# Fitting a nanobody to the helices of FliT

The target is the flagellar protein FliT from a Rhodocyclaceae bacterium, and the binder is a nanobody. Every structure and binding outcome here comes from computational prediction, not measurement.

Target sequence: MSAPAAVTQHYTQLAEQLEALAEASAQGDLERMQTLQSAHEATLQRIQRTPTATPSPQLATLIRRALDAIGAAAPHIERLQRDAQEEMAGARNQRKVSQSYR

Starting nanobody: QVKLQESGGGLVQPGGSLRLSCASSVPFSTFLLAGWYRQAPGKQRELVAGISIDGVTYYADSVKGRFTISRDDAKNTVFLQMNSLTTEDTAVYYCNAYYFTRSGASTYWGQGTQVTVSS

Predicted structure:
Amino acid sequence: MSAPAAVTQHYTQLAEQLEALAEASAQGDLERMQTLQSAHEATLQRIQRTPTATPSPQLATLIRRALDAIGAAAPHIERLQRDAQEEMAGARNQRKVSQSYR
Amino acid sequence: QVKLQESGGGLVQPGGSLRLSCASSVPFSTFLLAGWYRQAPGKQRELVAGISIDGVTYYADSVKGRFTISRDDAKNTVFLQMNSLTTEDTAVYYCNAYYFTRSGASTYWGQGTQVTVSS
Repeated sequence: MSAPAAVTQHYTQLAEQLEALAEASAQGDLERMQTLQSAHEATLQRIQRTPTATPSPQLATLIRRALDAIGAAAPHIERLQRDAQEEMAGARNQRKVSQSYR
Repeated sequence: QVKLQESGGGLVQPGGSLRLSCASSVPFSTFLLAGWYRQAPGKQRELVAGISIDGVTYYADSVKGRFTISRDDAKNTVFLQMNSLTTEDTAVYYCNAYYFTRSGASTYWGQGTQVTVSS
């Protein structure tokens, strides 16, 4: 496979994975998000190993798709992280009260 | 922890120019993608321009030919040069970067910089 075709394929995988991540994060599907993280790492490694891409309308479209997906996913990821931190803080406070029985 | 900081916004007359900067607390060579977004009052946030780790760029139709995104890895900064500004470019501009670590993928937003185009 030529380098330009390989680069296009890798960015296609990236965009699709980020779009799936946006959907999973909106639904709060943490298990799905974790699965996508593993696949995403492999795709990142392929992009980093591939020679510098020549600009093309196809790549510009894939960059737009990826960035749109990131923009859509980001608020949901931030909400899920905040909710997890609040839950851990609540559990820590409840655990401190419960452990007072020494 | 990744931090992004936008700067370079301000008040400018129609037809004027501004250069926005997005400085990162970590090397931009670790970001797969970075983008500039904008949000005007009462409107949804929209992607304005993007750039990949390989330097592949994207521009929204509304800004093509007027805006230029670039990156300077030595300065850990992504720039948005904005020329021929109109009142419709008035918005808060946000930098976003997509960062990938062994613990997972993360997105980071700056706090935004106001651009106001007014006569």

Residues are numbered sequentially along each chain, not by an antibody scheme.

The starting design lies against a largely hydrophobic, helical surface. In CDR1, Leu32 meets target Leu14 and Leu44, while Leu33 meets target Ile63, Ala66, Leu67 and Ile70. CDR2 covers target Tyr11, Leu59, Ala60, Ile63 and Arg64. In CDR3, Tyr98 rests against target Leu18 and Ile70 and hydrogen-bonds to target His40. Framework residues Tyr37, Leu47 and Trp109 extend the interface.

Each step alters the best design so far, the incumbent, which changes only when a variant beats it.

## Step 1

Leu32→Met with Leu33→Gln is predicted to make the nanobody bind far worse. The model finds no reliable pose. Both leucines touched hydrophobic target residues, so polar glutamine is a plausible culprit, though methionine may contribute.

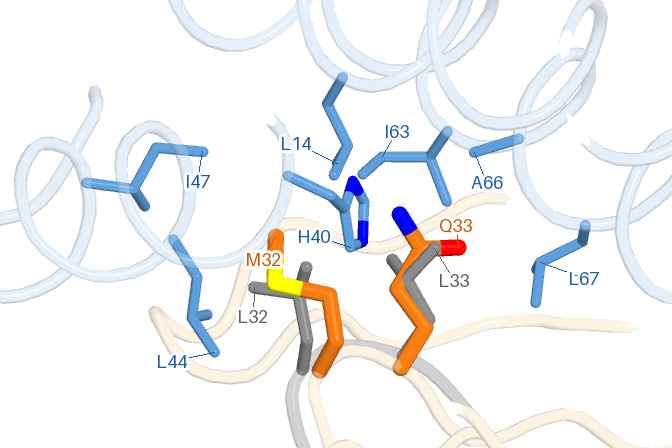
Leu32→Met and Leu33→Gln near target Leu14, Leu44, Ile63 and Leu67, with old side chains gray, new ones orange and target residues blue. Throughout, dashed lines are the polar contacts of just the one model drawn; the text counts only contacts that most of the models share.

## Step 2

Consider Phe100→Val: it helps predicted binding and gives a new incumbent. Phenylalanine lay against target His40 and Glu41, whereas valine meets Leu44, a more natural partner for a hydrocarbon side chain. The backbone of binder Ala105 also gains a hydrogen bond to target Gln37.

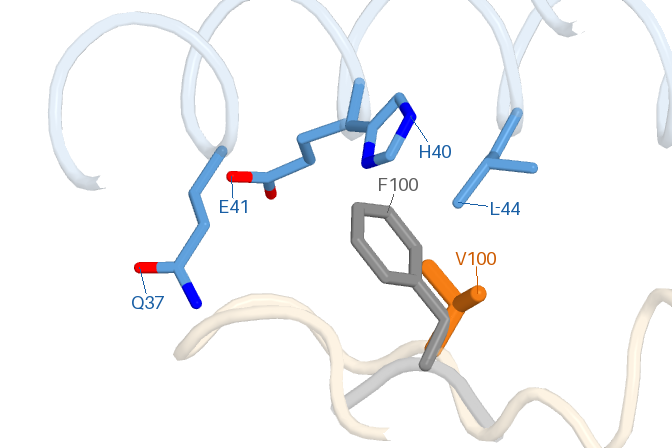
Phe100→Val beside target Gln37, His40, Glu41 and Leu44.

## Step 3

Versus the incumbent, the Ala105→Ser variant is probably an equally good binder. Serine only brushes target Gln37 and His40, without alanine's backbone hydrogen bond, which therefore seems dispensable. Alanine stays.

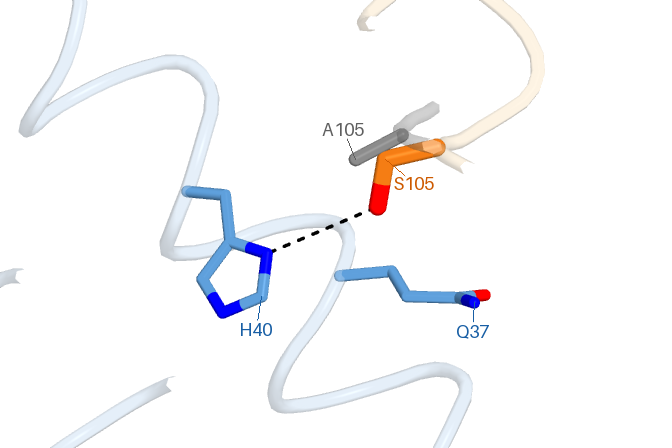
Ala105→Ser beside target Gln37 and His40.

## Step 4

The computed effect of Leu32→Ile with Asp54→Asn is roughly neutral. Isoleucine extends from target Leu44 to Ile47 and Gln48. Asparagine keeps aspartate's hydrogen bond to target Tyr11 and adds one to the Ile47 backbone, but leaves Thr52. The added contacts bring no clear gain, and neither replacement is kept.

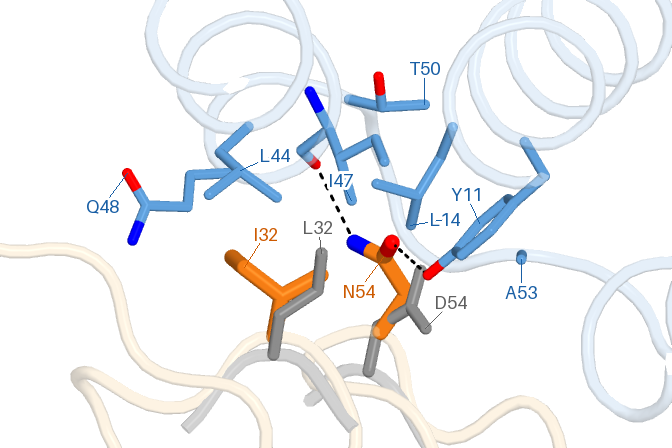
Leu32→Ile and Asp54→Asn near target Tyr11, Leu44, Ile47 and Gln48.

## Step 5

Leu33→Tyr, Thr57→Ile, Tyr98→Trp and Val100→Ile make the modelled binding far worse. No convincing complex emerges. Larger side chains at 33 and 98 may crowd the target surface around Ile63 and Leu18.

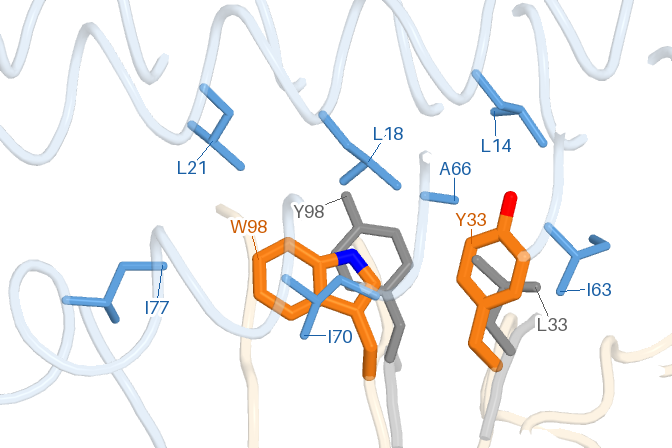
Leu33→Tyr and Tyr98→Trp near target Leu14, Leu18, Ile63 and Ile70.

## Step 6

Next come Leu33→Ile, Val56→Glu, Thr57→Asp and Asn96→Trp, which badly hurt predicted binding. The model cannot place the nanobody confidently. Putting acidic groups where valine touched target Leu59 and Ile63, and threonine grazed Ala60, may be costly, but no single replacement can be blamed.

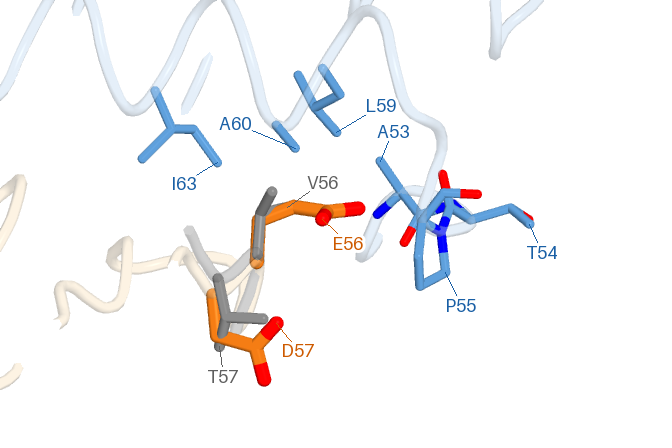
Val56→Glu and Thr57→Asp near target Leu59, Ala60 and Ile63.

## Step 7

Versus the incumbent, the variant with Leu32→Ile, Asp54→Asn, Val56→Gly and Val100→Phe is probably the stronger binder, and it takes over. Glycine nearly abandons target Leu59 and Ile63, while binder Ser52 picks up Ile63. Asn54 now also hydrogen-bonds to the backbones of target Thr50 and Ala53. The restored Phe100 lies differently, along target Glu41, Leu44 and Gln45, with its backbone bonded to Gln48.

The first two replacements were neutral in step 4, so the gain appears to need the change at 56, at 100, or both. Glycine may let CDR2 settle against the target's loop.

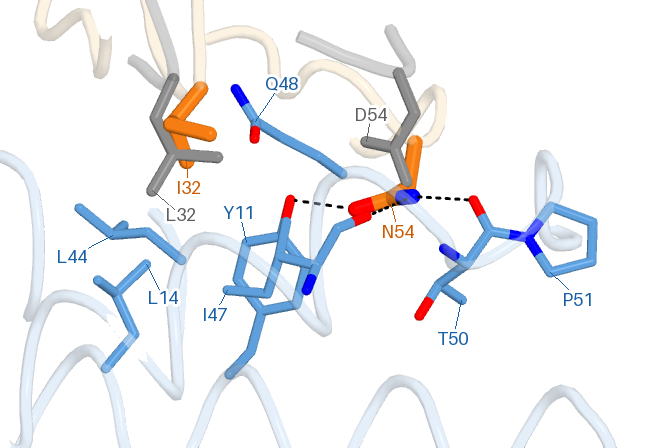
Leu32→Ile and Asp54→Asn near target Tyr11, Leu44, Ile47, Gln48 and Thr50.

## Step 8

The predicted effect of Phe28→Ile, Ile32→Leu, Ala34→Met and Gly56→Val is strongly detrimental. Valine regains target Leu59 and Ile63, but binder Ser52 loses Ile63, and binder Tyr37 and Asn54 lose packing too. Leu32 trades target Ile47 and Gln48 for Leu14, while Met34, like alanine, hardly reaches Leu67. Added bulk may displace neighboring contacts.

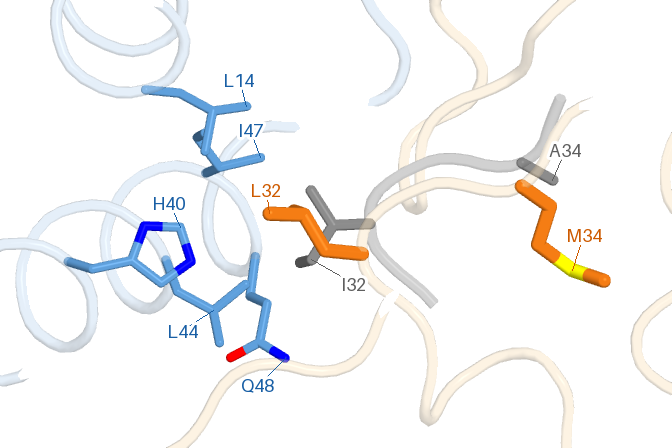
Ile32→Leu and Ala34→Met near target Leu14, Leu44, Ile47 and Gln48.

## Step 9

Ala34→Ser, Gly50→Asn, Asn54→Arg and Tyr98→Lys leave the nanobody a much poorer predicted binder. Its placement becomes uncertain. Long, charged side chains may be unable to reproduce asparagine's close hydrogen bonds or tyrosine's fit against target Leu18, Leu44 and Ile70.

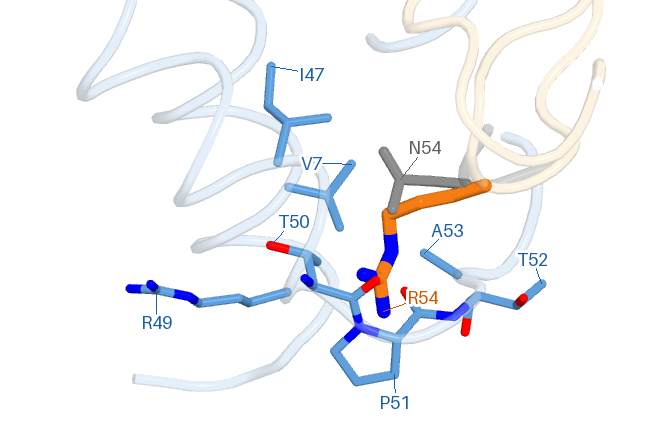
Asn54→Arg, laid onto the earlier design's pose, near target Ile47, Thr50 and Ala53.

## Step 10

Now take Thr30→Asp, Leu33→Asp, Tyr98→Ile and Gly104→Ser: they sharply weaken modelled binding. Again there is no dependable pose. Asp33 would bring a charge against target Ile63 and Leu67, and Ile98 cannot supply the hydrogen bond to target His40. Either could matter.

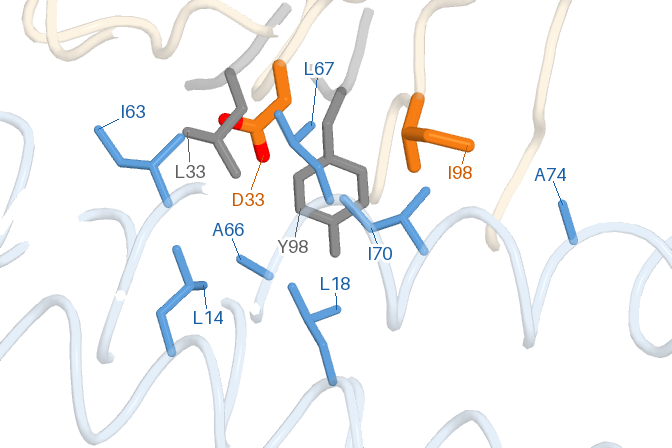
Leu33→Asp and Tyr98→Ile near target Leu18, Ile63, Leu67 and Ile70.

## Step 11

Against the incumbent, the variant with Ala34→Arg, Ser52→Asn, Tyr58→Ile and Tyr98→Val is probably far weaker. Asn52 and Ile58 preserve their predecessors' contacts, and Arg34 only skims target Leu67. Val98, however, retains just target Ile70, losing Leu18, His40 and Leu44, while binder Asn54 loses its bonds to target Tyr11 and Ile47. These losses plausibly explain the drop.

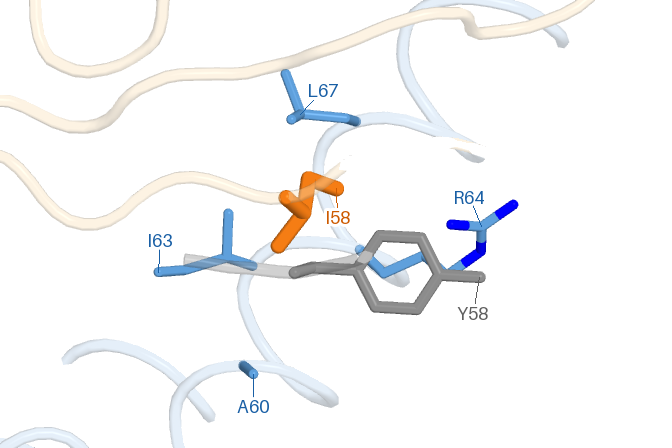
Tyr58→Ile beside target Ala60, Ile63, Arg64 and Leu67.

## Step 12

The computed effect of Gly50→Ser, Asn54→Met, Gly56→Asn and Tyr98→Ser is severely unfavorable. No trustworthy arrangement is found. Methionine lacks asparagine's hydrogen-bonding amide, and serine is probably too short to bridge target Leu18, His40 and Ile70 from position 98.

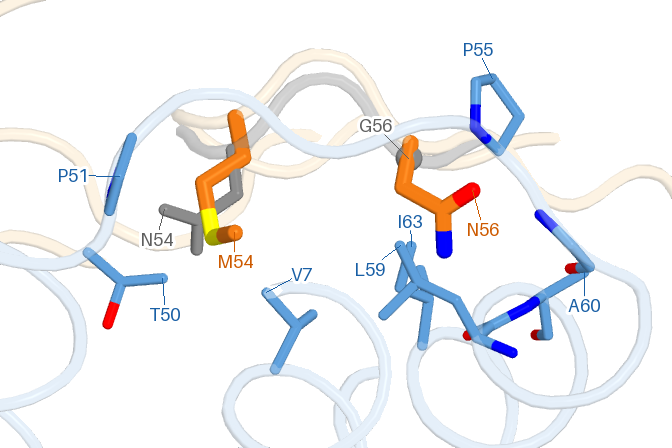
Asn54→Met and Gly56→Asn, laid onto the earlier design's pose, near target Thr50, Pro51, Leu59 and Ile63.

## Step 13

Gly50→Leu with Gly104→Pro is expected to make the nanobody bind far worse. Leucine contacts target Ile63 and Leu67, which glycine scarcely reached, and proline meets target Ile77. But the pose shifts: binder Leu33 loses target Ile63, and binder Tyr37 loses its hydrogen bond to the target's Leu67 backbone.

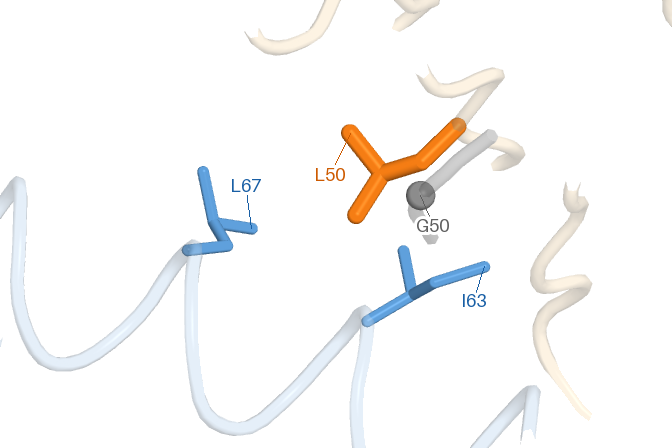
Gly50→Leu beside target Ile63 and Leu67.

## Step 14

Consider Gly50→Leu with Tyr58→Trp: this pair greatly harms predicted binding. Tryptophan keeps target Ala60 and Arg64 but loses Ile63. As in step 13, the nanobody moves and its Tyr37 hydrogen bond disappears. The shared Leu50 may act as a wedge, although it is never tried alone.

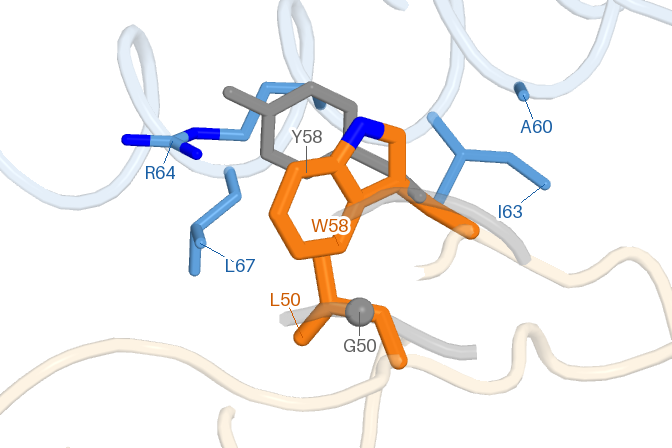
Gly50→Leu and Tyr58→Trp beside target Ala60, Ile63, Arg64 and Leu67.

## Step 15

Versus the incumbent, the Thr107→Ser variant probably binds about as well. Removing the methyl group loosens contact with target Ile70, suggesting that this contact contributes little. Threonine stays.

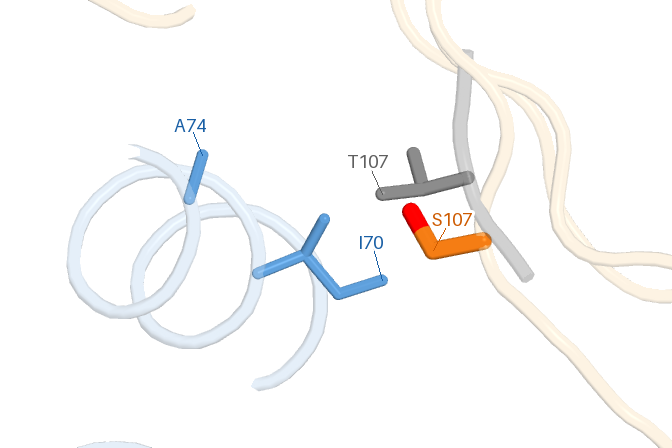
Thr107→Ser beside target Ile70 and Ala74.

## Step 16

The modelled effect of Ile32→Phe with Tyr98→Leu is strongly detrimental. Phenylalanine reaches target Tyr11 and Leu14 but gives up Gln48. Leucine holds only target Ile70, as valine did at 98, and binder Leu33 and Ser52 lose target Ile63. Hydrophobicity alone seems insufficient at these positions.

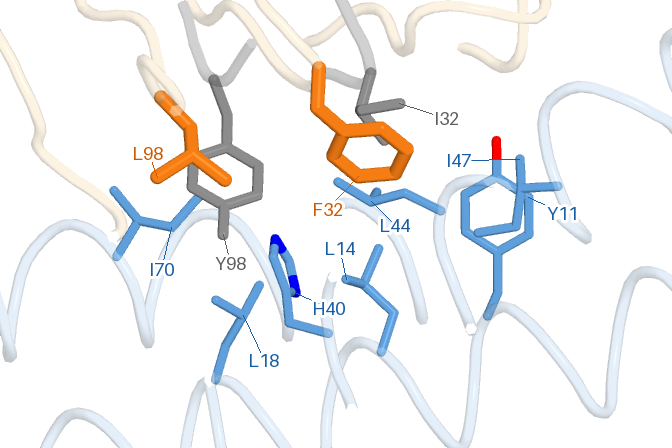
Ile32→Phe and Tyr98→Leu near target Tyr11, Leu14, Leu18, His40, Leu44 and Ile70.

## Step 17

Phe28→Ile, Thr30→Ser, Ile32→Leu and Tyr99→Arg leave predicted binding about the same, and none is kept. Leucine matches isoleucine's contacts with target Leu44, Ile47 and Gln48, and the other new residues make no lasting contact. Since Ile28 and Leu32 are tolerated here, suspicion for step 8 falls on Met34 or Val56.

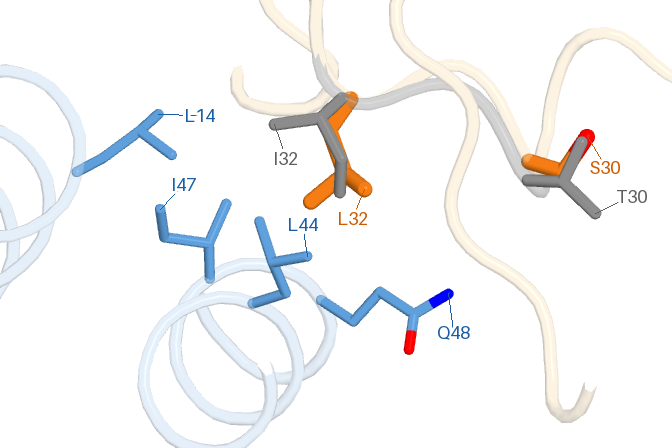
Ile32→Leu and Thr30→Ser near target Leu14, Leu44, Ile47 and Gln48.

## Step 18

Now take Asn54→Ser with Ser103→Asp: they help predicted binding, and both enter the incumbent. Serine keeps the hydrogen bonds to target Tyr11 and the Ala53 backbone but drops those to Ile47 and Thr50. Binder Ile53 and Phe100 gain packing against target Gln48, perhaps because the smaller residue allows a closer fit. Position 103 has no steady contact before or after, yet an indirect contribution remains possible.

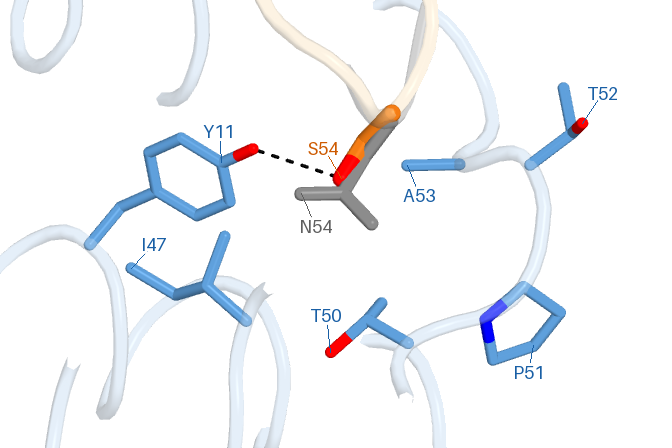
Asn54→Ser near target Tyr11, Ile47, Thr50 and Ala53.

## Step 19

Against the incumbent, the variant with Phe31→Met and Tyr98→Phe is probably much weaker. Methionine loses a faint contact with target Gln48. Phe98 keeps target Leu18 and Ile70 and reaches Leu21, but loses His40 and Leu44, and the pose shifts. Tyrosine's hydroxyl may hold the ring in register through target His40, though the accompanying replacement leaves that unproven.

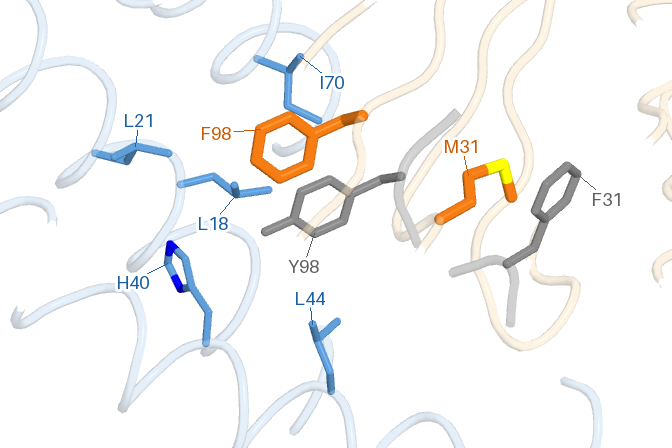
Phe31→Met and Tyr98→Phe near target Leu18, Leu21, His40, Leu44 and Ile70.

## The resulting design

The best design comes from step 18: QVKLQESGGGLVQPGGSLRLSCASSVPFSTFILAGWYRQAPGKQRELVAGISISGGTYYADSVKGRFTISRDDAKNTVFLQMNSLTTEDTAVYYCNAYYFTRDGASTYWGQGTQVTVSS

It differs from the start by Leu32→Ile, Asp54→Ser, Val56→Gly and Ser103→Asp, with Phe100 restored. Its interface is modelled confidently, and it is predicted to bind far better than the starting nanobody.

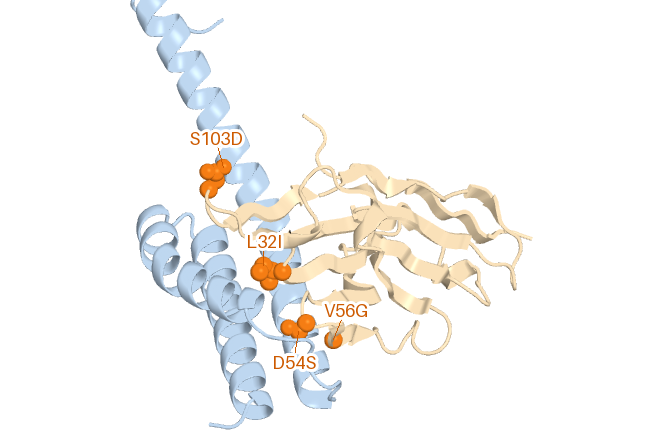
The whole final complex, with the target pale blue, the binder pale orange and side chains that differ from the start as orange spheres.

## What FliT wants from a binder

The predictions favor a hydrophobic core of moderate bulk: isoleucine or leucine at binder position 32 against target Leu44, and leucine at 33 against target Leu14, Ile63 and Leu67. They favor tyrosine at 98, whose ring meets target Leu18, Leu44 and Ile70 while its hydroxyl bonds to His40. Every variant replacing Leu33 or Tyr98 fares far worse, though each carries other changes.

Around this core, they favor small polar residues at 52 and 54 to bond with target Tyr11, and glycine at 50 and 56. In that setting, Phe100 fits along the target helix from Glu41 to Gln48. Binder Tyr37, Leu47, Tyr58 and Trp109 cover the other helix, from target Ala60 to Ala74.

The predictions argue against charges in the hydrophobic core, losing the bond to target His40, and adding bulk at 50 or 56. New contacts are a poor bargain when they push the nanobody off those it already has.